# Design review: an antibody Fv against a GreA/GreB family elongation factor

The starting design was an antibody Fv set against several strands and an adjoining loop of a GreA/GreB family elongation factor from Myxococcia. All structures and binding effects described here were predicted by computation, not measured in a laboratory.

Target sequence: MDVKSHFIEELKQVYRDRIASAGRAESEAAAEADQVHADARQREDAKSAAMLGRLESGHRRRRRQAVAEMESLLEFAEKGLRRFAAADRVDLGALVDVRIEDDGGEEERTLFFLPVGAGAELAGPGGDGWVQVVTPRSPVGKALLRARAGDSFEIVIDGRDREWTVVDVG

Starting design: VH: QVQLQQSRAELARPGASVKMSCKASGYIFTRYGIQWVKQRPGQALEWIGYIPVDIGEAKNNQKFKDKATLTADKSSSTAYMQLSSLTSDDSAVYYCARGNFFRSYWGQGTTLTVSS VL: DIVLTQSPAILSVTPGDSVSLSCRASQSVESFLHWYQQRSHESPRLLITYASNRASGIPSRFSGNGSGTDFTLNINSVETEDFGMYFCQQTNPELTTFGGGTKLEIK

In silico complex, binder last:
Amino acid sequence: MDVKSHFIEELKQVYRDRIASAGRAESEAAAEADQVHADARQREDAKSAAMLGRLESGHRRRRRQAVAEMESLLEFAEKGLRRFAAADRVDLGALVDVRIEDDGGEEERTLFFLPVGAGAELAGPGGDGWVQVVTPRSPVGKALLRARAGDSFEIVIDGRDREWTVVDVG
Amino acid sequence: QVQLQQSRAELARPGASVKMSCKASGYIFTRYGIQWVKQRPGQALEWIGYIPVDIGEAKNNQKFKDKATLTADKSSSTAYMQLSSLTSDDSAVYYCARGNFFRSYWGQGTTLTVSS
Amino acid sequence: DIVLTQSPAILSVTPGDSVSLSCRASQSVESFLHWYQQRSHESPRLLITYASNRASGIPSRFSGNGSGTDFTLNINSVETEDFGMYFCQQTNPELTTFGGGTKLEIK
Repeated sequence: MDVKSHFIEELKQVYRDRIASAGRAESEAAAEADQVHADARQREDAKSAAMLGRLESGHRRRRRQAVAEMESLLEFAEKGLRRFAAADRVDLGALVDVRIEDDGGEEERTLFFLPVGAGAELAGPGGDGWVQVVTPRSPVGKALLRARAGDSFEIVIDGRDREWTVVDVG
Repeated sequence: QVQLQQSRAELARPGASVKMSCKASGYIFTRYGIQWVKQRPGQALEWIGYIPVDIGEAKNNQKFKDKATLTADKSSSTAYMQLSSLTSDDSAVYYCARGNFFRSYWGQGTTLTVSS
Repeated sequence: DIVLTQSPAILSVTPGDSVSLSCRASQSVESFLHWYQQRSHESPRLLITYASNRASGIPSRFSGNGSGTDFTLNINSVETEDFGMYFCQQTNPELTTFGGGTKLEIK
């Protein structure tokens, strides 16, 4: 197992946990709605059951989306994870070191550029380091796509303008 | 710029304890664990243990299980190692280190001398 | 514990020579094997990560290969700045160990 395969397994576990959690929430909302319907004698009880039905549908949508994203992850991983040279442009499967700067200072982050899993934080082997998953659809992901080490760009997140510099690609 | 600044050299007597520090800057402290490494003069590197900083427990080389205690303070971005029941075998340079998948960052080392 | 055995213990060479340093693990560490250089009185410096990836800023004369139990660090055309100690490190499983080191010295 190499380090990228380790992160893919960590992300699979994130998705398994999301699927299980949404599935439990869906089942709980359904059971509560059935109880309200069984006891309903007034219009107010029917409104409560309708609200619970909408909660059930929301949880089902989240579960189904998590399943679809997990399937996309598996399809991506089946193709094999590309090795990147330091001079290569960022693309799906790259690990990317970035420096983020503003008037308050600077920080380093390591990103894993993947088709799904945006915002997930994955622990490295033996807990040595964390990566944040970024997808092409986010503001950071759009800026990173095709970037090379040395490239800089400004991104505004939550009203805060910060300069991101690509330090390493691998 | 990622930097690990270690505390200054220590001189201690046998049986005492010392607590060394490793102050991190230039990155999000809770995103990386801190490794501790021992090196006696002219000898190989010896892994002491690892502290994950955010959540989880320190993991020590079994050889150091009762010798070294690893802690971290998130508010000051500082990792600590306490060595107890010192003997002359504990005289060494001690490093803290952090890695990612492209680089490693090492402190400058803290020299401990244990003498009677 | 996983034992890393480095050989040779001492390698005496003339600048310009090409050399290979060996690290053998007592059981498979997959590709979770790293190489460090340590010059006299300095902190260790990462050369190779995950068996074969050069660390940032490391000259191309350094390369690594291997997987499982047998790993090699290659230095093509040794330069005077390359003399010093070389250590391998494994991080698989979760706990890490270092090899005993190879001293690269001028002949």

Numbering is sequential along each chain. Binder residues are marked VH or VL, and unmarked residues belong to the target.

CDR-H3 lay across the strands, with VH F101 against V3 and L95, and VH F102 covering L95–D97 and D168–G170. VH R98 and VH R103 formed salt bridges with E108 and D168, respectively. Other CDRs lined the glycine-rich stretch from P125 to W130, and VL F32 also reached the target's N-terminus. Each trial was built on the best design so far, called the baseline.

## Trial 1: VL E94->D

In this model, VL E94->D appeared to leave the binder no better or worse at binding the target. The glutamate had rested against G126, whereas the shorter aspartate made no lasting contact, suggesting that this touch mattered little. The swap was not kept.

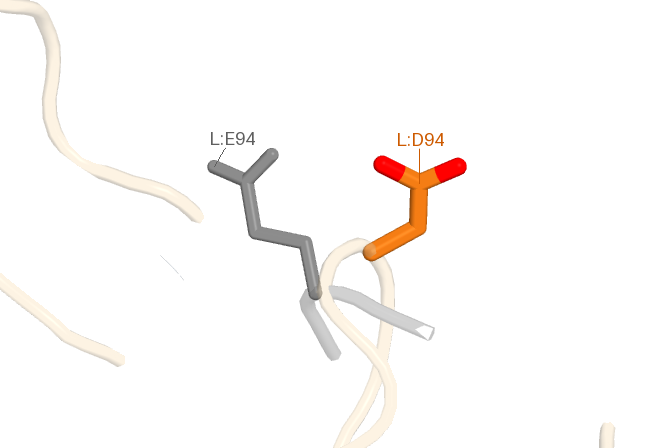
VL E94->D, with the old binder laid onto the new pose, the old side chain gray and the new orange; target residues, blue in other close-ups, are too distant to be drawn. Here and below, any dashes link polar atoms that lie close in one sampled model; only those that persist from model to model count as bonds in the text.

## Trial 2: VH R31->N + VH D54->R

The predicted effect of VH R31->N + VH D54->R on binding was favorable. VH R31 had paired with E121 and leaned on W130, but sat near the like-charged R109. VH R54 took over both useful contacts, while VH N31 made a backbone-to-backbone hydrogen bond with W130. VL Y50 also gained contact with P125 and a hydrogen bond to D128.

The arginine may have been better placed at its new position, although neither swap was tested alone. The pair became the baseline.

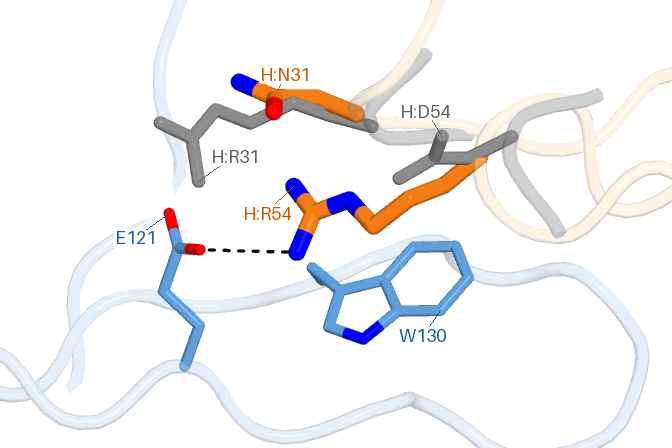
VH R31->N + VH D54->R, with target E121 and W130.

## Trial 3: VH N31->S + VH G33->F + VH R103->F

The variant VH N31->S + VH G33->F + VH R103->F showed a large loss of predicted affinity. In the baseline, VH N31 bonded to the W130 backbone, VH G33 grazed G127 and G129, and VH R103 paired with D168. The variant could not be placed reliably, so its contacts offered no explanation. Phenylalanine cannot form the D168 salt bridge, which was one possible cause. The baseline stood.

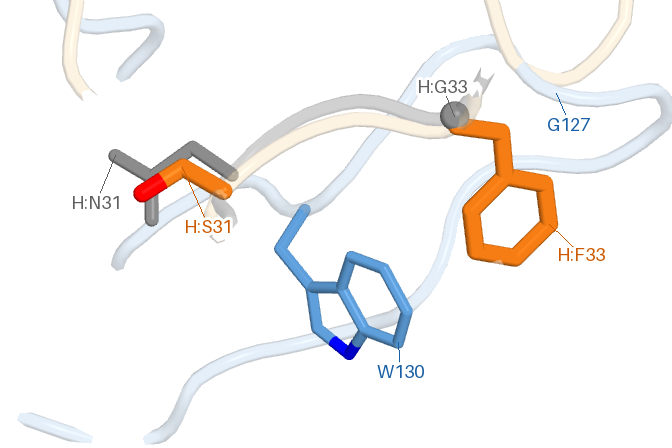
VH N31->S + VH G33->F, with the variant laid onto the earlier pose beside target G127 and W130.

## Trial 4: VH F101->Y

As a result of VH F101->Y, predicted affinity held. Tyrosine met V3, L95 and G170 just as phenylalanine had, and VL F32 picked up M1. The site seemed to accommodate the hydroxyl without benefiting from it, and the swap was dropped.

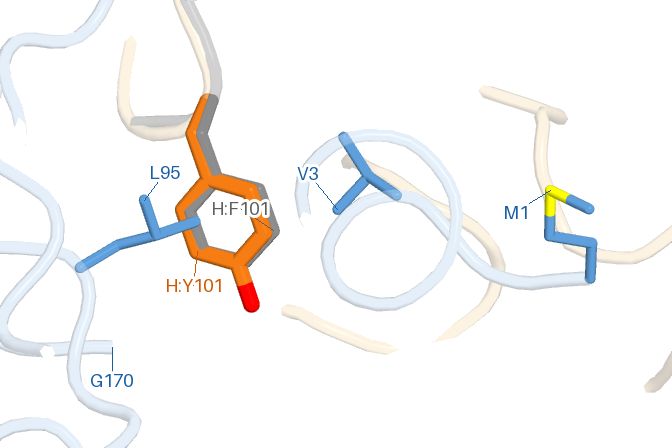
VH F101->Y, with target M1, V3, L95 and G170.

## Trial 5: VH N100->K + VH F101->M + VL Y50->V

With VH N100->K + VH F101->M + VL Y50->V, the complex was expected to be less stable. The lysine gave up the hydrogen bonds from VH N100 to D97 and T110. The valine lost the hold of VL Y50 on V3, P125 and D128, and the methionine traded V3, L95 and G170 for F7, G129 and V131. New CDR-H1 backbone bonds apparently did not make up for these losses. None of the swaps was kept.

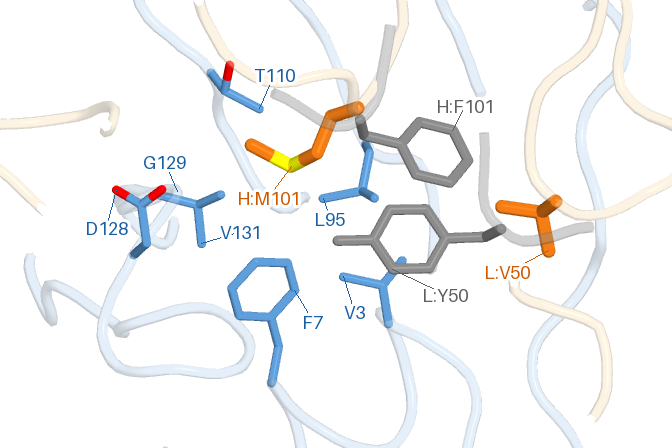
VH F101->M + VL Y50->V, with target V3, F7, L95, D128, G129 and V131.

## Trial 6: VH G99->D

In this model, VH G99->D appeared to leave binding about the same. The glycine had skimmed G127–G129, and the aspartate only brushed D128. That target residue gained hydrogen bonds with VH G33 and VH Y50 while losing one with VL Y50, plausibly an even exchange. The baseline was unchanged.

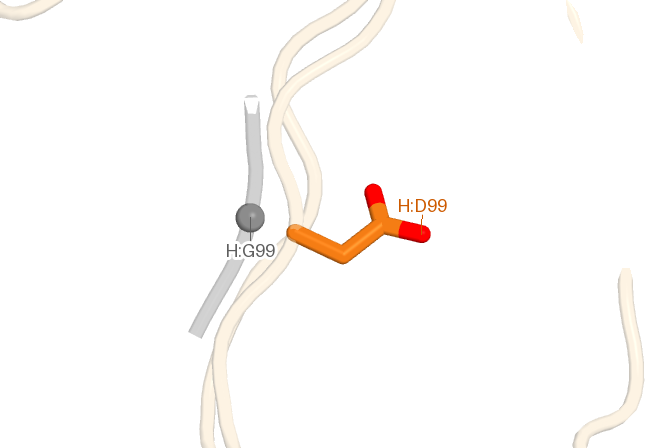
VH G99->D, with no target residue near enough to be drawn.

## Trial 7: VH G99->F + VH F102->R

VH G99->F + VH F102->R was computed to be unfavorable for binding. VH F99 found no steady partner. VH R102 still touched L95 and G170 and formed salt bridges with D97 and D168, but lost the ring's contacts with V96 and V169. Meanwhile, VH R103 lost its own bridge to D168, so the neighboring arginines may have competed. The pair was set aside.

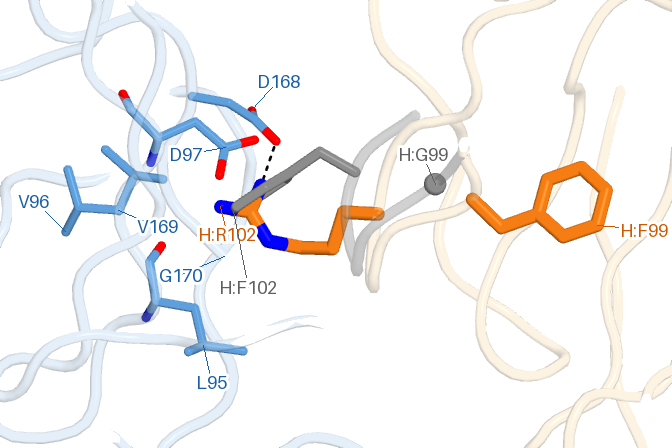
VH G99->F + VH F102->R, with target L95–D97 and D168–G170.

## Trial 8: VH Y50->H + VH R54->N + VH F102->W

The variant VH Y50->H + VH R54->N + VH F102->W gave a large loss of predicted affinity. The histidine left G127 and only grazed D128, while the asparagine lost both the E121 salt bridge and the W130 contact. The tryptophan kept the old ring's partners except V96. VH N31 also lost its backbone bond to W130, so a weakened grip there may have contributed. The baseline stood.

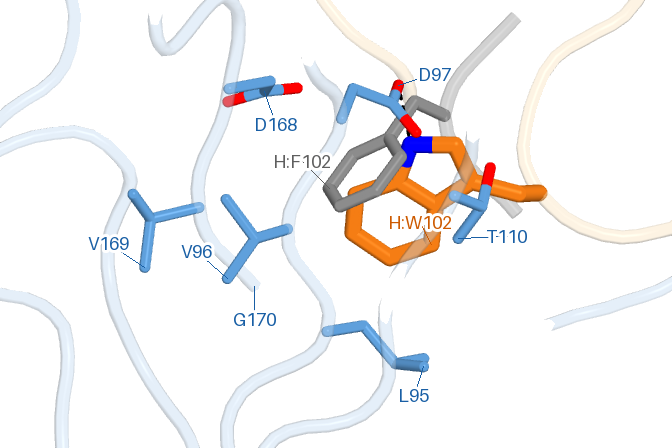
VH F102->W, with target L95–D97, T110 and D168–G170.

## Trial 9: VH G33->F

As a result of VH G33->F, predicted affinity increased. Where glycine had scarcely reached the target, the ring lay against G127, G129 and W130, and VH R103 added a salt bridge to D97. Glycines leave backbone exposed, which probably gave the flat ring a good surface to cover.

The swap joined the baseline. Its success alone suggested that the loss in trial 3 came from the other swaps or from the combination.

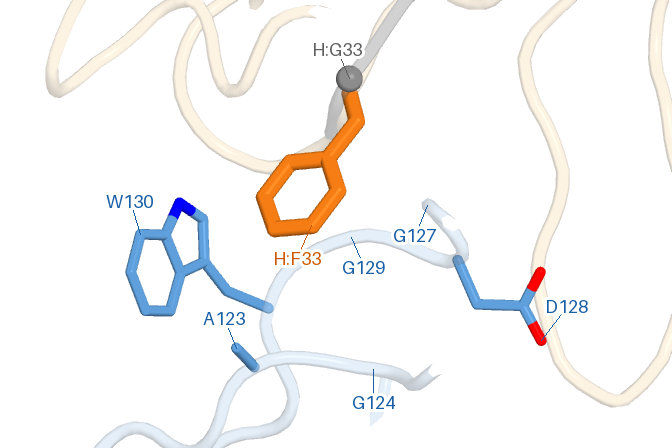
VH G33->F, with target A123, G124 and G127–W130.

## Trial 10: VH F102->N + VL F32->Y + VL E94->T

With VH F102->N + VL F32->Y + VL E94->T, the complex was expected to be far less stable. The asparagine replaced broad contact across the strands with a hydrogen bond to D168. VL Y32 kept P125 and exchanged D2 for M1, and VL position 94 remained out of contact. Lost aromatic coverage was the likeliest cause, though it was not isolated. Nothing was carried forward.

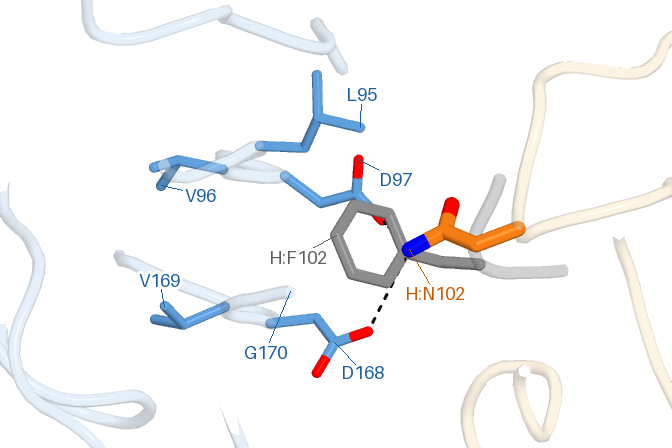
VH F102->N, with target L95–D97 and D168–G170.

## Trial 11: VH I28->T + VH P52->V + VL S31->E

In this model, VH I28->T + VH P52->V + VL S31->E appeared to leave the binder better at binding the target. Unlike the proline, VH V52 settled against W130, as VH I55 lost that contact. VH T28 eased away from E107. VL E31 traded a hydrogen bond to the M1 backbone for contact with D2, despite their like charges.

The valine's nonpolar contact may have helped, but these mixed changes did not clearly explain the gain. All three swaps entered the baseline.

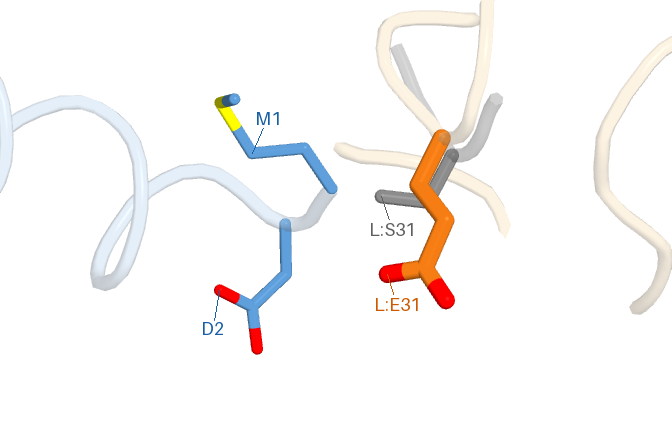
VL S31->E, with target M1 and D2.

## Trial 12: VH Y32->L + VH F102->Y

The predicted effect of VH Y32->L + VH F102->Y was strongly unfavorable. VH Y32 had lain along E108 and R109 and hydrogen-bonded to T110, and leucine did none of this. VH Y102 left the strand patch for R83, while VH N31 and VH R54 lost their hold on W130. Either swap could have started this wider disruption, and neither was kept.

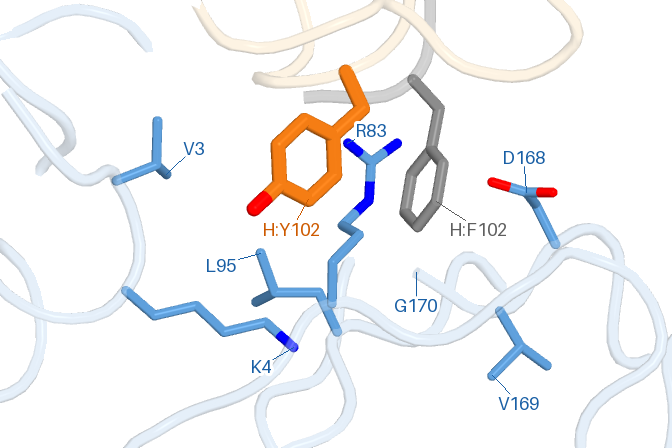
VH F102->Y, with target V3, K4, R83, L95 and D168–G170.

## Trial 13: VH Y27->S + VH Y50->R + VH F102->W

The variant VH Y27->S + VH Y50->R + VH F102->W showed a steep loss of predicted affinity. VH position 27 was marginal before and after, but the arginine lost the tyrosine's contacts with G126 and G127. The tryptophan gained T110 while losing V96, D168 and V169. The pose shifted and CDR-H1 lost bonds to the T110 and W130 backbones, perhaps partly because the larger ring fitted differently. The baseline stood.

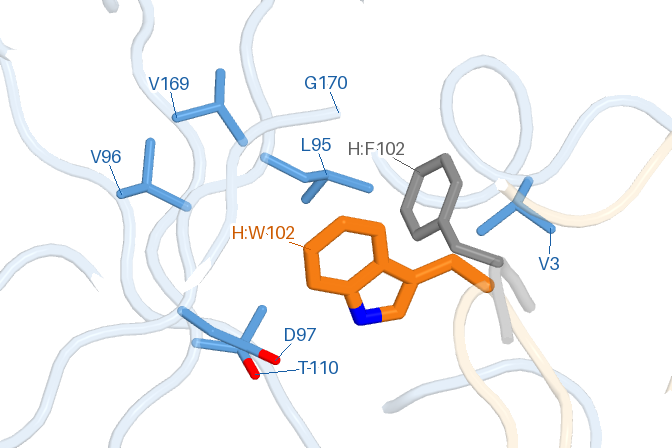
VH F102->W, with the old binder laid onto the new pose beside target V3, L95–D97, T110, V169 and G170.

## Trial 14: VH G99->R + VH F102->M

As a result of VH G99->R + VH F102->M, predicted affinity decreased sharply. The arginine turned a glancing contact with D128 into a salt bridge and bonded to the G126 backbone. The methionine, however, lost V96, V169 and G170, and contacts of VH Y32, VH V52 and VH N100 also lapsed. The new polar bonds apparently could not offset a poorer overall fit. Both swaps were dropped.

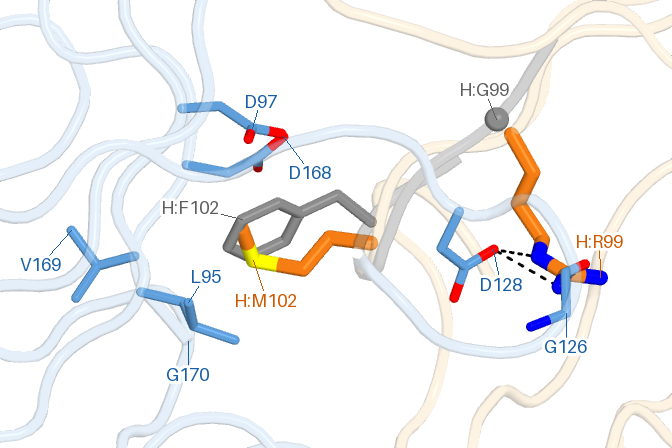
VH G99->R + VH F102->M, with target L95, D97, G126, D128 and D168–G170.

## Trial 15: VH Y50->L + VH V52->M + VH F101->V

With VH Y50->L + VH V52->M + VH F101->V, the complex was expected to be about as stable as before. The leucine loosened contact with G126 and G127, as did the methionine with W130. The valine moved from V3, L95 and G170 to F7 and D128. The return of VH I55 to W130 and new hydrogen bonds to E106 and E108 may have compensated. The baseline was retained.

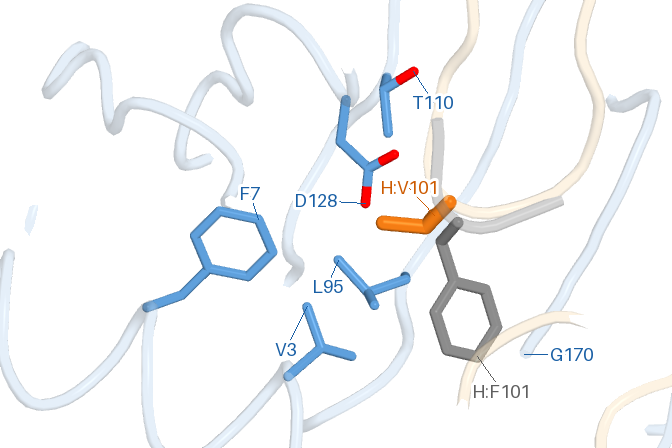
VH F101->V, with target V3, F7, L95, T110, D128 and G170.

## The best design

The trial 11 design was the best overall, with far better predicted binding than the start. It carried VH I28->T + VH R31->N + VH G33->F + VH P52->V + VH D54->R + VL S31->E.

Final design: VH: QVQLQQSRAELARPGASVKMSCKASGYTFTNYFIQWVKQRPGQALEWIGYIVVRIGEAKNNQKFKDKATLTADKSSSTAYMQLSSLTSDDSAVYYCARGNFFRSYWGQGTTLTVSS VL: DIVLTQSPAILSVTPGDSVSLSCRASQSVEEFLHWYQQRSHESPRLLITYASNRASGIPSRFSGNGSGTDFTLNINSVETEDFGMYFCQQTNPELTTFGGGTKLEIK

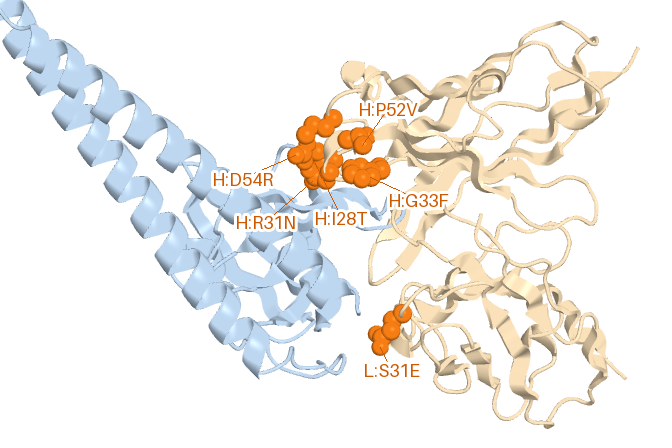
The whole final complex, with the target pale blue, the binder pale orange and side chains that differ from the start as orange spheres.

## What this target wants

The predictions favored phenylalanine at VH 102, spanning L95–D97 and D168–G170. Every variant that replaced it fared worse, even with another aromatic, although each also carried other swaps. Around it, the best design kept VH R98 and VH R103 against acidic residues, with VH Y32, VH N100 and VL Y50 supplying hydrogen bonds.

They also favored covering G127–W130. An aromatic ring at VH 33 was the only gain traced to a single swap. Asparagine at VH 31, valine at VH 52 and an arginine at VH 54 reaching E121 were supported only in combination.

VL 94 tolerated aspartate, and VH 101 accepted tyrosine or, alongside other swaps, valine. The predictions argued against stripping the hydrogen bonds to T110, loosening the grip on W130, or giving up close aromatic contact for extra salt bridges, even on this acidic surface.